Biochemist: The residue that stands out at this site is a glutamate on a target helix, met by several side chains of our nanobody. The target is a RelE/ParE family toxin from an Alphaproteobacteria type II toxin-antitoxin system.

Target sequence: MPHRVIYQPKAEDDLQKIITYIIERSGSAETAYQYVDRIKVFCDSFVTFPRRGTKRDDLRPGLRITNFERRVTIAFTVVNEIIFIARIFYAGRDVDRYFYEPLNDSEHDG

Starting nanobody: QVQLVESGGGLVQPGRSLRLSCAASGYLFFIKEFAWYRQAPGKQRELVASITSSGNTNYADSVKGRFTISRDNGKNTVYLQMNSLKPEDTAVYYCNVNLGRYWGQGTQVTVSS

In silico complex, binder last:
Amino acid sequence: MPHRVIYQPKAEDDLQKIITYIIERSGSAETAYQYVDRIKVFCDSFVTFPRRGTKRDDLRPGLRITNFERRVTIAFTVVNEIIFIARIFYAGRDVDRYFYEPLNDSEHDG
Amino acid sequence: QVQLVESGGGLVQPGRSLRLSCAASGYLFFIKEFAWYRQAPGKQRELVASITSSGNTNYADSVKGRFTISRDNGKNTVYLQMNSLKPEDTAVYYCNVNLGRYWGQGTQVTVSS
Repeated sequence: MPHRVIYQPKAEDDLQKIITYIIERSGSAETAYQYVDRIKVFCDSFVTFPRRGTKRDDLRPGLRITNFERRVTIAFTVVNEIIFIARIFYAGRDVDRYFYEPLNDSEHDG
Repeated sequence: QVQLVESGGGLVQPGRSLRLSCAASGYLFFIKEFAWYRQAPGKQRELVASITSSGNTNYADSVKGRFTISRDNGKNTVYLQMNSLKPEDTAVYYCNVNLGRYWGQGTQVTVSS
């Protein structure tokens, strides 16, 4: 049973982009960071429910995709009892586009 | 990118305590997992303690009950409280983030009579 959630570098970049986007649209850093905190709480729940979402082995072996509040798509894997958050997409309809294009090292640390 | 700066090491007698700090720079401290590793001369680097973004901790058997890892998200800092220090705890202690490649420079802990 997984006990840890690790955000991969691209997922951290994705979160920073979400923060920037929300600040630009709302004018509020507080709103942006509160929203990202809710995303974090949702991802923490994957420890309890690691088999949630839809398997997308067609995109990457072991990949699962789930949605947070319809606007956010979270791509993650479970490896050796660790949940790795691979990507976090705002406006989730673009997921397949990002995974079908050649990715330049989305699975590697840094 | 993340920069990690360890501090708090020193020379102490057996049975004494030290508190190590790891100051982390960069964004999104609150989502990161941190760990303390140590490396004694001629030995491989080993995990000492880890703390998840939600605050769950894990410890090497050799330090359970003596060491406590903690984090302060307000100060972007991770701590290692080391009690009841033993000569075998002598090592350079390193902070690491997200099981990743980012390491601090290390801080020396020497436990000696």

How do they meet?

Structural biologist: All structures and binding outcomes here are computed, not measured. Numbering is sequential along each chain. That glutamate is target E12, which pairs with binder K32. In CDR1, binder L28, F30 and I31 lie against the helical face, while binder E33 forms a salt bridge with target R4 on a strand. CDR3's N98 and L99 rest on target I6.

Biochemist: Should Y to R at position 27 go into affinity maturation?

Structural biologist: No, it is predicted to undermine binding badly. Binder Y27, in CDR1, only grazes target Q16, yet the arginine design has no reliable pose. So light a contact doesn't explain the loss.

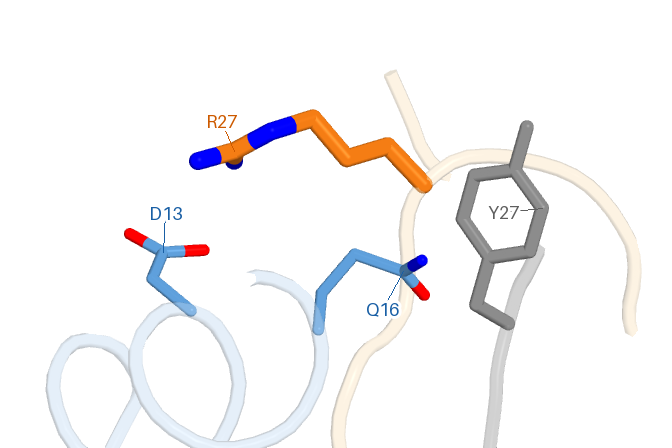
Y to R at position 27 near target D13 and Q16, laid onto the earlier pose, with the old side chain gray, the new one orange and target residues blue. Dashes in these pictures mark polar contacts in a single prediction; the description keeps to bonds found in a majority of the models.

Biochemist: Does G to R at position 100 lose affinity?

Structural biologist: No, it gains predicted affinity and becomes the running best. The CDR3 glycine makes no lasting contact, whereas arginine packs against target P9. A positive charge may also suit the neighborhood of target E12.

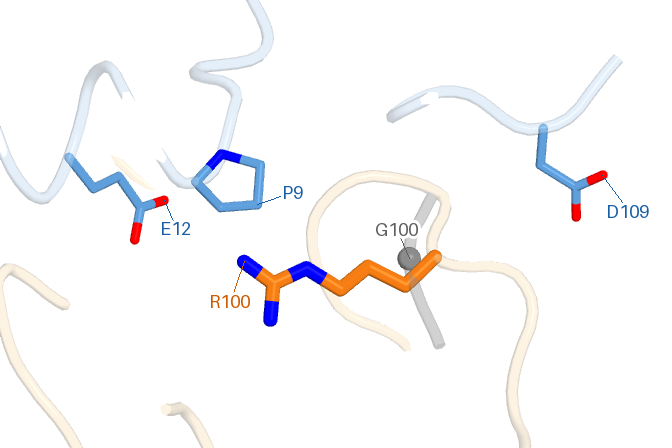
G to R at position 100, with target P9, E12 and D109.

Biochemist: Take Y to N at position 27, L to M at 28, K to Y at 32 and Y to W at 102. True or false: this design and the running best bind about equally?

Structural biologist: False; it is predicted to bind better, and all four substitutions carry forward. Binder N27 replaces packing on target Q16 with hydrogen bonds to Q16 and Y33. Binder M28 keeps leucine's contacts with target E12 and L15 and adds Q16. Binder Y32 trades the salt bridge to target E12 for a hydrogen bond and packing, and W102 in CDR3 brushes that glutamate, which Y102 does not.

Elsewhere, binder I31 shifts from target K40 to L15, the backbone of binder S53 hydrogen-bonds to K40, and binder N98 lets go of target I6 and E12. This design alone cannot apportion the credit.

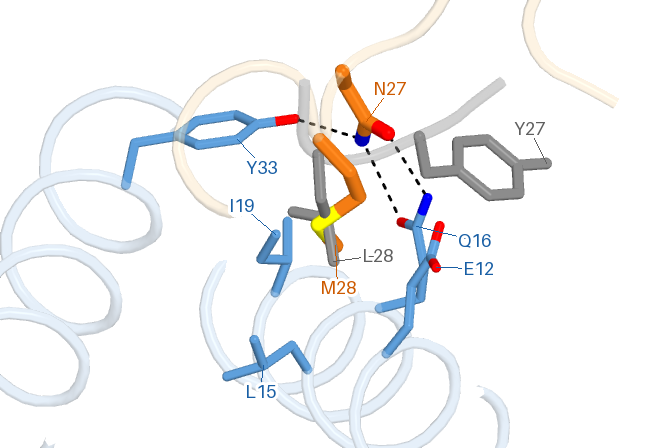
L to M at position 28 and Y to N at position 27, with target E12, L15, Q16, I19 and Y33.

Biochemist: What is the expected outcome of E to Q at position 33?

Structural biologist: Likely much impaired relative to the running best. Binder E33 pairs with target R4 and packs on I6, and with glutamine no dependable pose emerges. The shape is similar but the charge is gone, suggesting that the salt bridge anchors the binder.

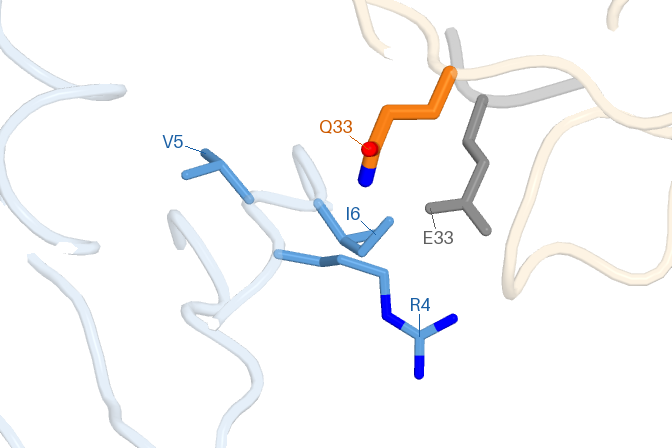
E to Q at position 33, with target R4, V5 and I6.

Biochemist: Is the binder stronger with N to L at position 27, M to S at 28, E to Y at 33 and S to E at 53?

Structural biologist: No, far weaker in prediction, with no settled pose. Leucine cannot make asparagine's hydrogen bonds, serine lacks methionine's reach, and tyrosine cannot form a salt bridge with target R4. Position 53, in CDR2, binds target K40 through its backbone, so the glutamate's effect is unclear. Losing the charge at binder 33 might be enough by itself.

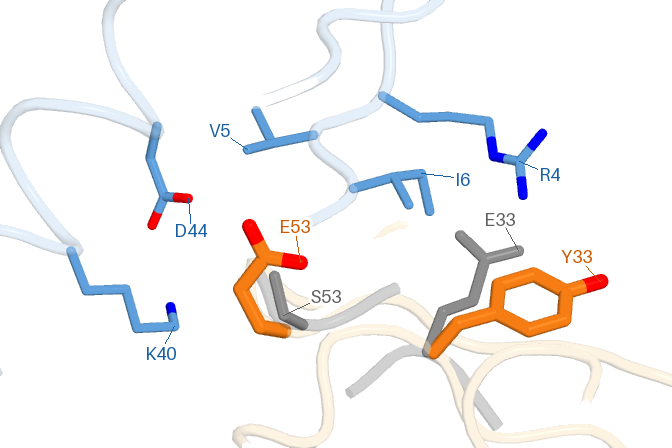
E to Y at position 33 and S to E at position 53, laid onto the earlier pose, with target R4, I6, K40 and D44.

Biochemist: Are F to V at position 30, I to V at 31, E to D at 33 and L to F at 99 likely to make it stickier?

Structural biologist: No, it is predicted to be much less sticky, and cannot be placed with confidence. Binder F30 covers target V36 and K40, and binder I31 touches target Y7, E12 and L15. Valines offer less surface, aspartate shortens the reach to target R4, and phenylalanine may crowd target I6. Any of these could contribute.

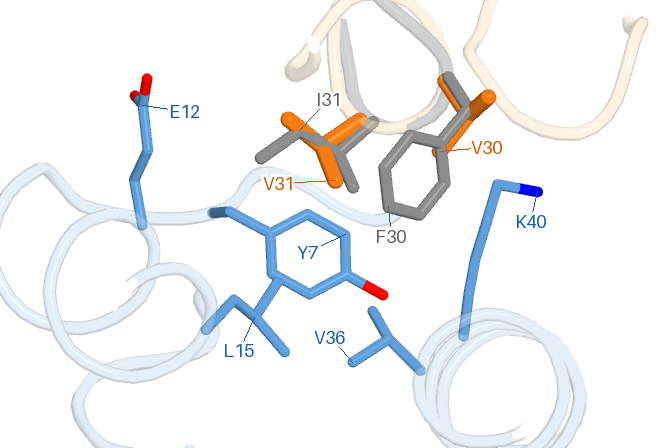
I to V at position 31 and F to V at position 30, laid onto the earlier pose, with target Y7, E12, L15, V36 and K40.

Biochemist: Should M to L at position 28 go into affinity maturation?

Structural biologist: No, it seems to weaken modelled binding severely. Leucine touches the same target residues, E12, L15 and Q16, so the contacts don't explain it. Perhaps flexible, unbranched methionine fits this surface more closely.

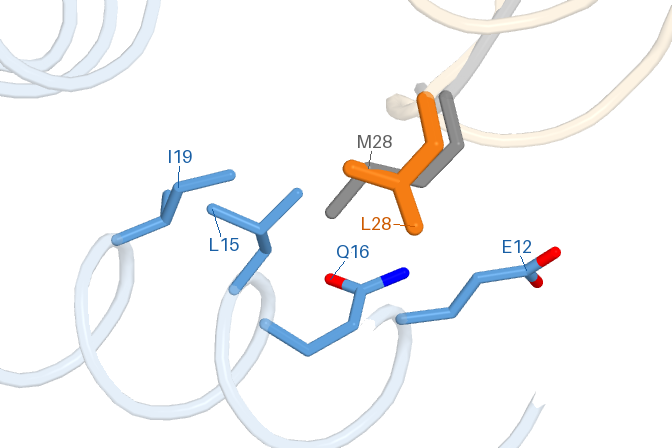
M to L at position 28, with target E12, L15, Q16 and I19.

Biochemist: Does S to H at position 54 cost affinity?

Structural biologist: Yes, a large loss is predicted. In the running best, this CDR2 serine hydrogen-bonds to target D44, while histidine merely packs against it. Binder M28 and I31 also lose touch with target E12, so the bulkier ring may nudge the nanobody out of place.

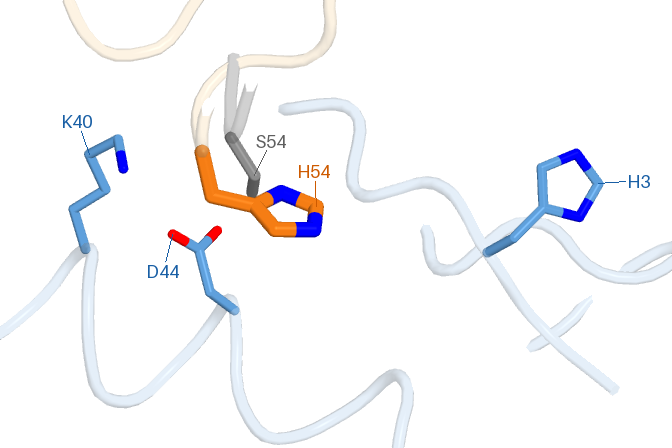
S to H at position 54, with target H3, K40 and D44.

Biochemist: True or false: I to V at position 31 leaves binding about the same?

Structural biologist: False; it is expected to bind far worse. Valine keeps target Y7 but no longer reaches E12 or L15. The missing methyl group probably leaves a gap in the packing.

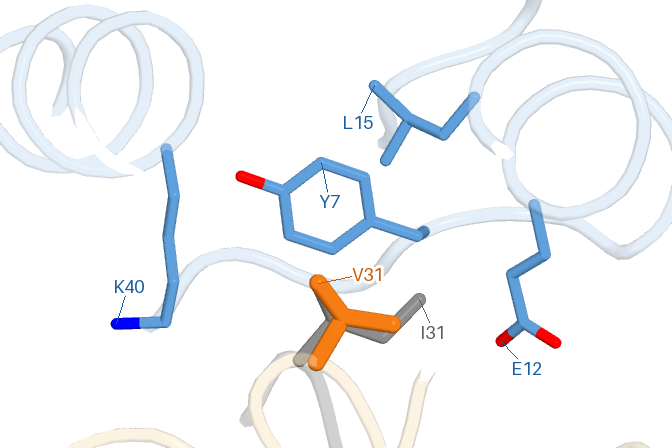
I to V at position 31, with target Y7, E12, L15 and K40.

Biochemist: What do you expect from F to W at position 30, Y to H at 32, T to E at 52 and R to L at 100?

Structural biologist: Likely severe impairment, and no trustworthy pose. In the running best, binder R100 packs on target P9, hydrogen-bonds to the Y7 backbone and pairs with E12; leucine can supply neither polar interaction. Tryptophan adds bulk over target V36 and K40, histidine may fall short of E12, and glutamate replaces a CDR2 threonine that skims target R4. Their effects cannot be separated.

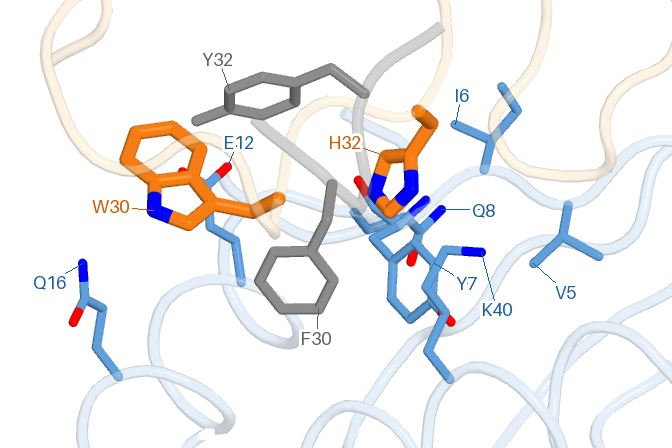
Y to H at position 32 and F to W at position 30, laid onto the earlier pose, with target Y7, E12, Q16 and K40.

Biochemist: Does F to D at position 30 give a stronger binder?

Structural biologist: No, a far weaker one by prediction, without a convincing pose. Aspartate might in principle pair with target K40, but the ring's nonpolar contact with V36 and the lysine's carbon chain appears to matter more.

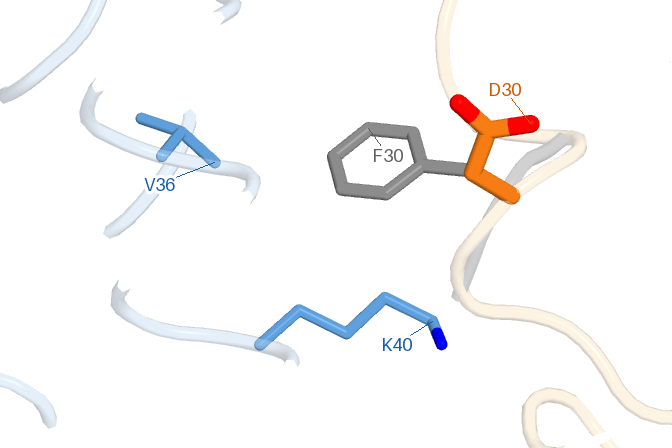
F to D at position 30, laid onto the earlier pose, with target V36 and K40.

Biochemist: Is F to R at position 30 likely to make it stickier?

Structural biologist: No, predicted stickiness falls sharply, and the pose is again uncertain. Arginine is long enough, but would bring positive charge beside target K40. With either charge faring poorly, I infer that this spot prefers a hydrophobic side chain.

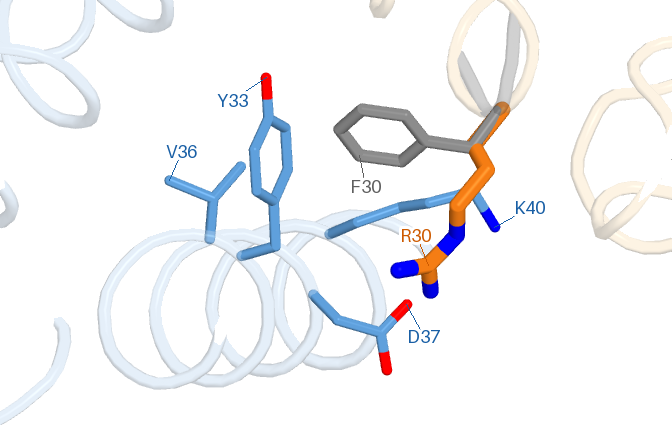
F to R at position 30, laid onto the earlier pose, with target Y33, V36, D37 and K40.

Biochemist: Should I to L at position 31 go into affinity maturation?

Structural biologist: No, it seems to reduce predicted binding, though less than valine does. Leucine keeps target Y7 and L15 but exchanges E12 for K40. It has isoleucine's size, so the location of the branch probably matters too.

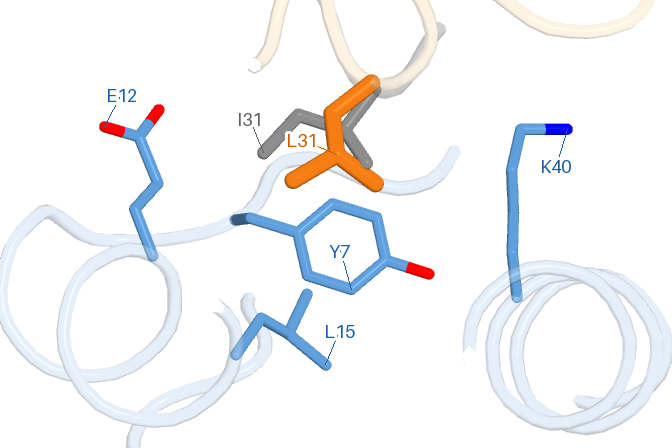
I to L at position 31, with target Y7, E12, L15 and K40.

Biochemist: Is affinity lost with I to L at position 31, E to R at 33, S to D at 53 and R to M at 100?

Structural biologist: Yes, heavily in the prediction, which finds no firm pose. Arginine at binder 33 would face target R4 with like charge, methionine removes the charge near target E12, and leucine is already unfavorable alone. The role of aspartate near target K40 is unresolved.

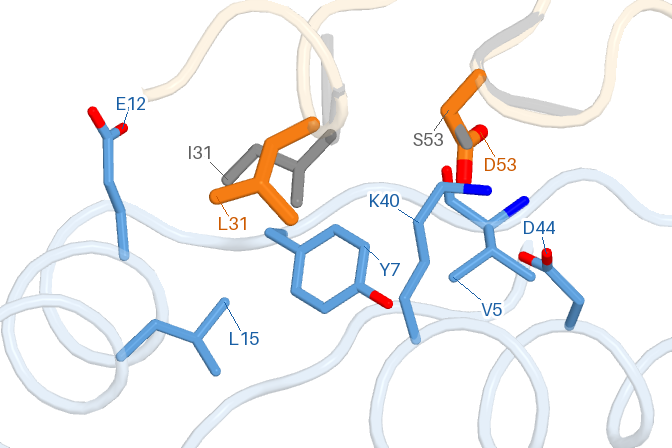
I to L at position 31 and S to D at position 53, laid onto the earlier pose, with target Y7, E12, L15, K40 and D44.

Biochemist: True or false: R to Y at position 100 binds about as well as the running best?

Structural biologist: False; computed binding is far worse, with no clear placement. Tyrosine could conceivably pack on target P9, but cannot form a salt bridge with E12. The lost charge or the rigid ring may be responsible.

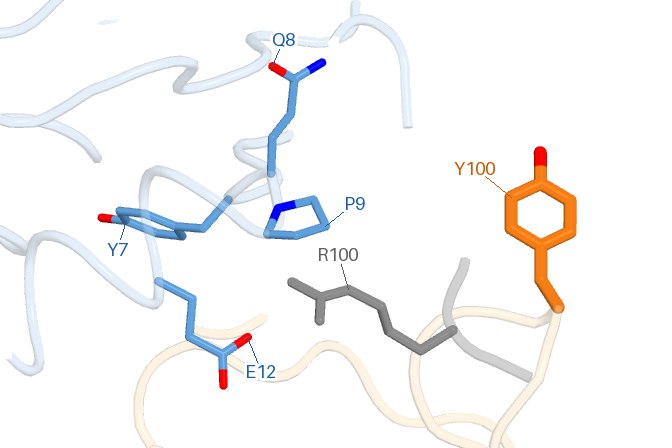
R to Y at position 100, laid onto the earlier pose, with target Y7, Q8, P9 and E12.

Biochemist: What is the expected outcome of Y to F at position 32?

Structural biologist: Likely greatly impaired, with no reliable pose. Phenylalanine keeps the ring that packs on target E12 but lacks the hydroxyl. That points to the hydrogen bond as an important part of this contact.

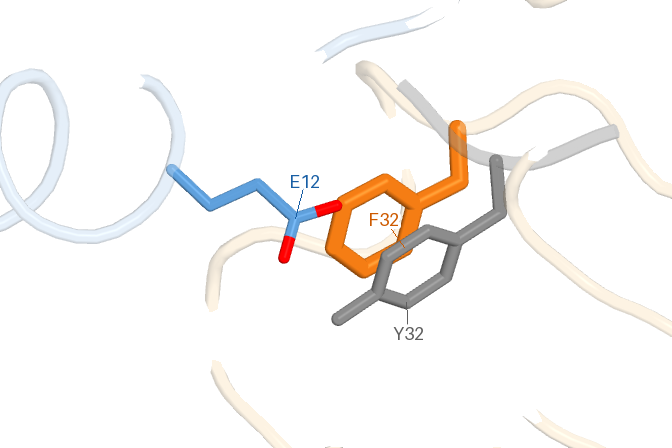
Y to F at position 32, with target E12.

Biochemist: Does R to K at position 100 give a stronger binder?

Structural biologist: Yes, stronger in prediction, and it becomes the running best. Lysine gives up arginine's contacts and holds none steadily itself. Instead, neighboring binder R101 takes over the packing on target P9 and the salt bridge to E12. Binder N98 regains target I6, while S53 loses its bond to target K40. I infer that lysine preserves the loop's positive charge while letting it settle more favorably.

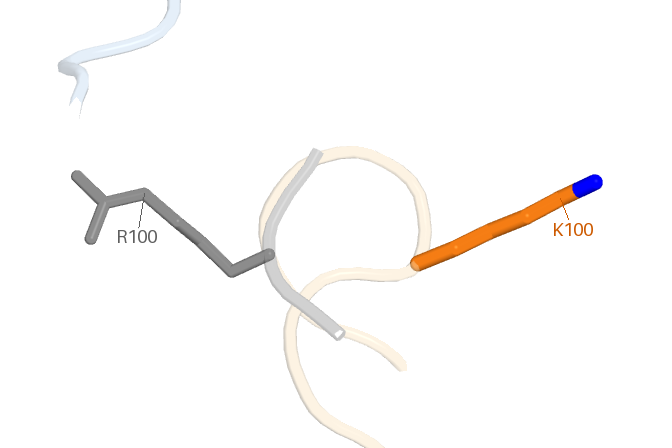
R to K at position 100, with the old binder laid onto the new pose and no target residue close enough to draw.

Biochemist: Is N to Q at position 27 likely to make it stickier?

Structural biologist: No, it is predicted to be less sticky. Glutamine keeps the hydrogen bond to target Y33 but loses the one to Q16. Its extra methylene probably carries the amide too far to serve both.

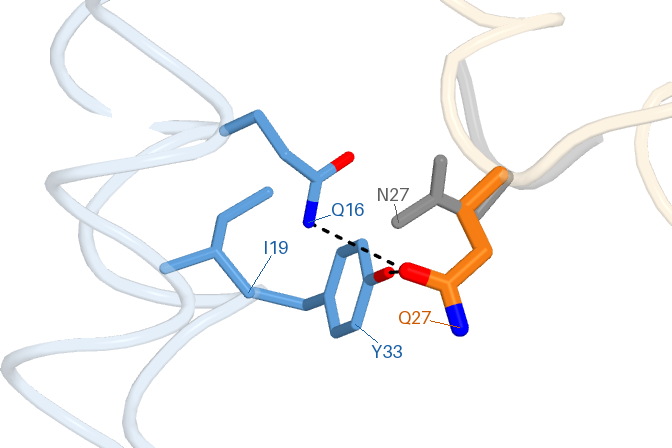
N to Q at position 27, with target Q16, I19 and Y33.

Biochemist: Which design is best overall?

Structural biologist: The one carrying N27, M28, Y32, K100 and W102. Its predicted binding is far better than the starting nanobody's, though the modelled interface is only moderately certain.

Final sequence: QVQLVESGGGLVQPGRSLRLSCAASGNMFFIYEFAWYRQAPGKQRELVASITSSGNTNYADSVKGRFTISRDNGKNTVYLQMNSLKPEDTAVYYCNVNLKRWWGQGTQVTVSS

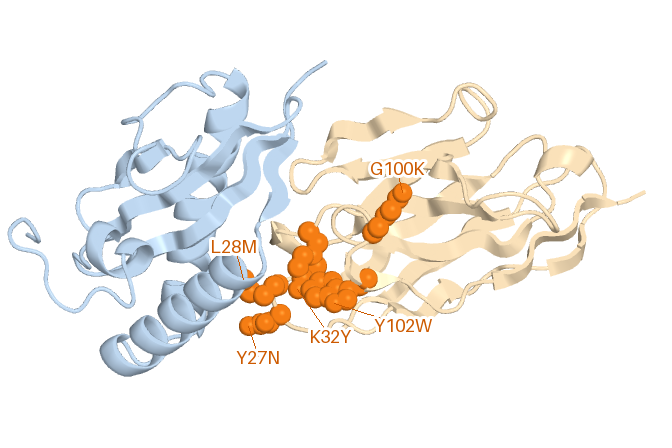
The whole final complex, with the target pale blue, the binder pale orange and side chains that differ from the start as orange spheres.

Biochemist: So what does this target want from a binder?

Structural biologist: The predictions favor an interface carried mainly by CDR1. Its nonpolar part uses methionine at binder 28 against target E12, L15 and Q16, phenylalanine at 30 against target Y33, V36 and K40, and isoleucine at 31 against target Y7, E12 and L15.

Around that, they favor well-matched polar groups: asparagine at binder 27 for target Q16 and Y33, tyrosine at 32 for E12, glutamate at 33 for R4, and a small serine at 54 for D44. In CDR3, N98 and L99 cover target I6, and lysine at 100 is preferred, with R101 meeting target P9 and E12.

They disfavor charge at binder 30, arginine at 27, histidine at 54, tyrosine at 100, and removing either the charge at 33 or the hydroxyl at 32. Even conservative substitutions at 27, 28 and 31 lower predicted binding, so side-chain length and branching appear to matter alongside chemistry.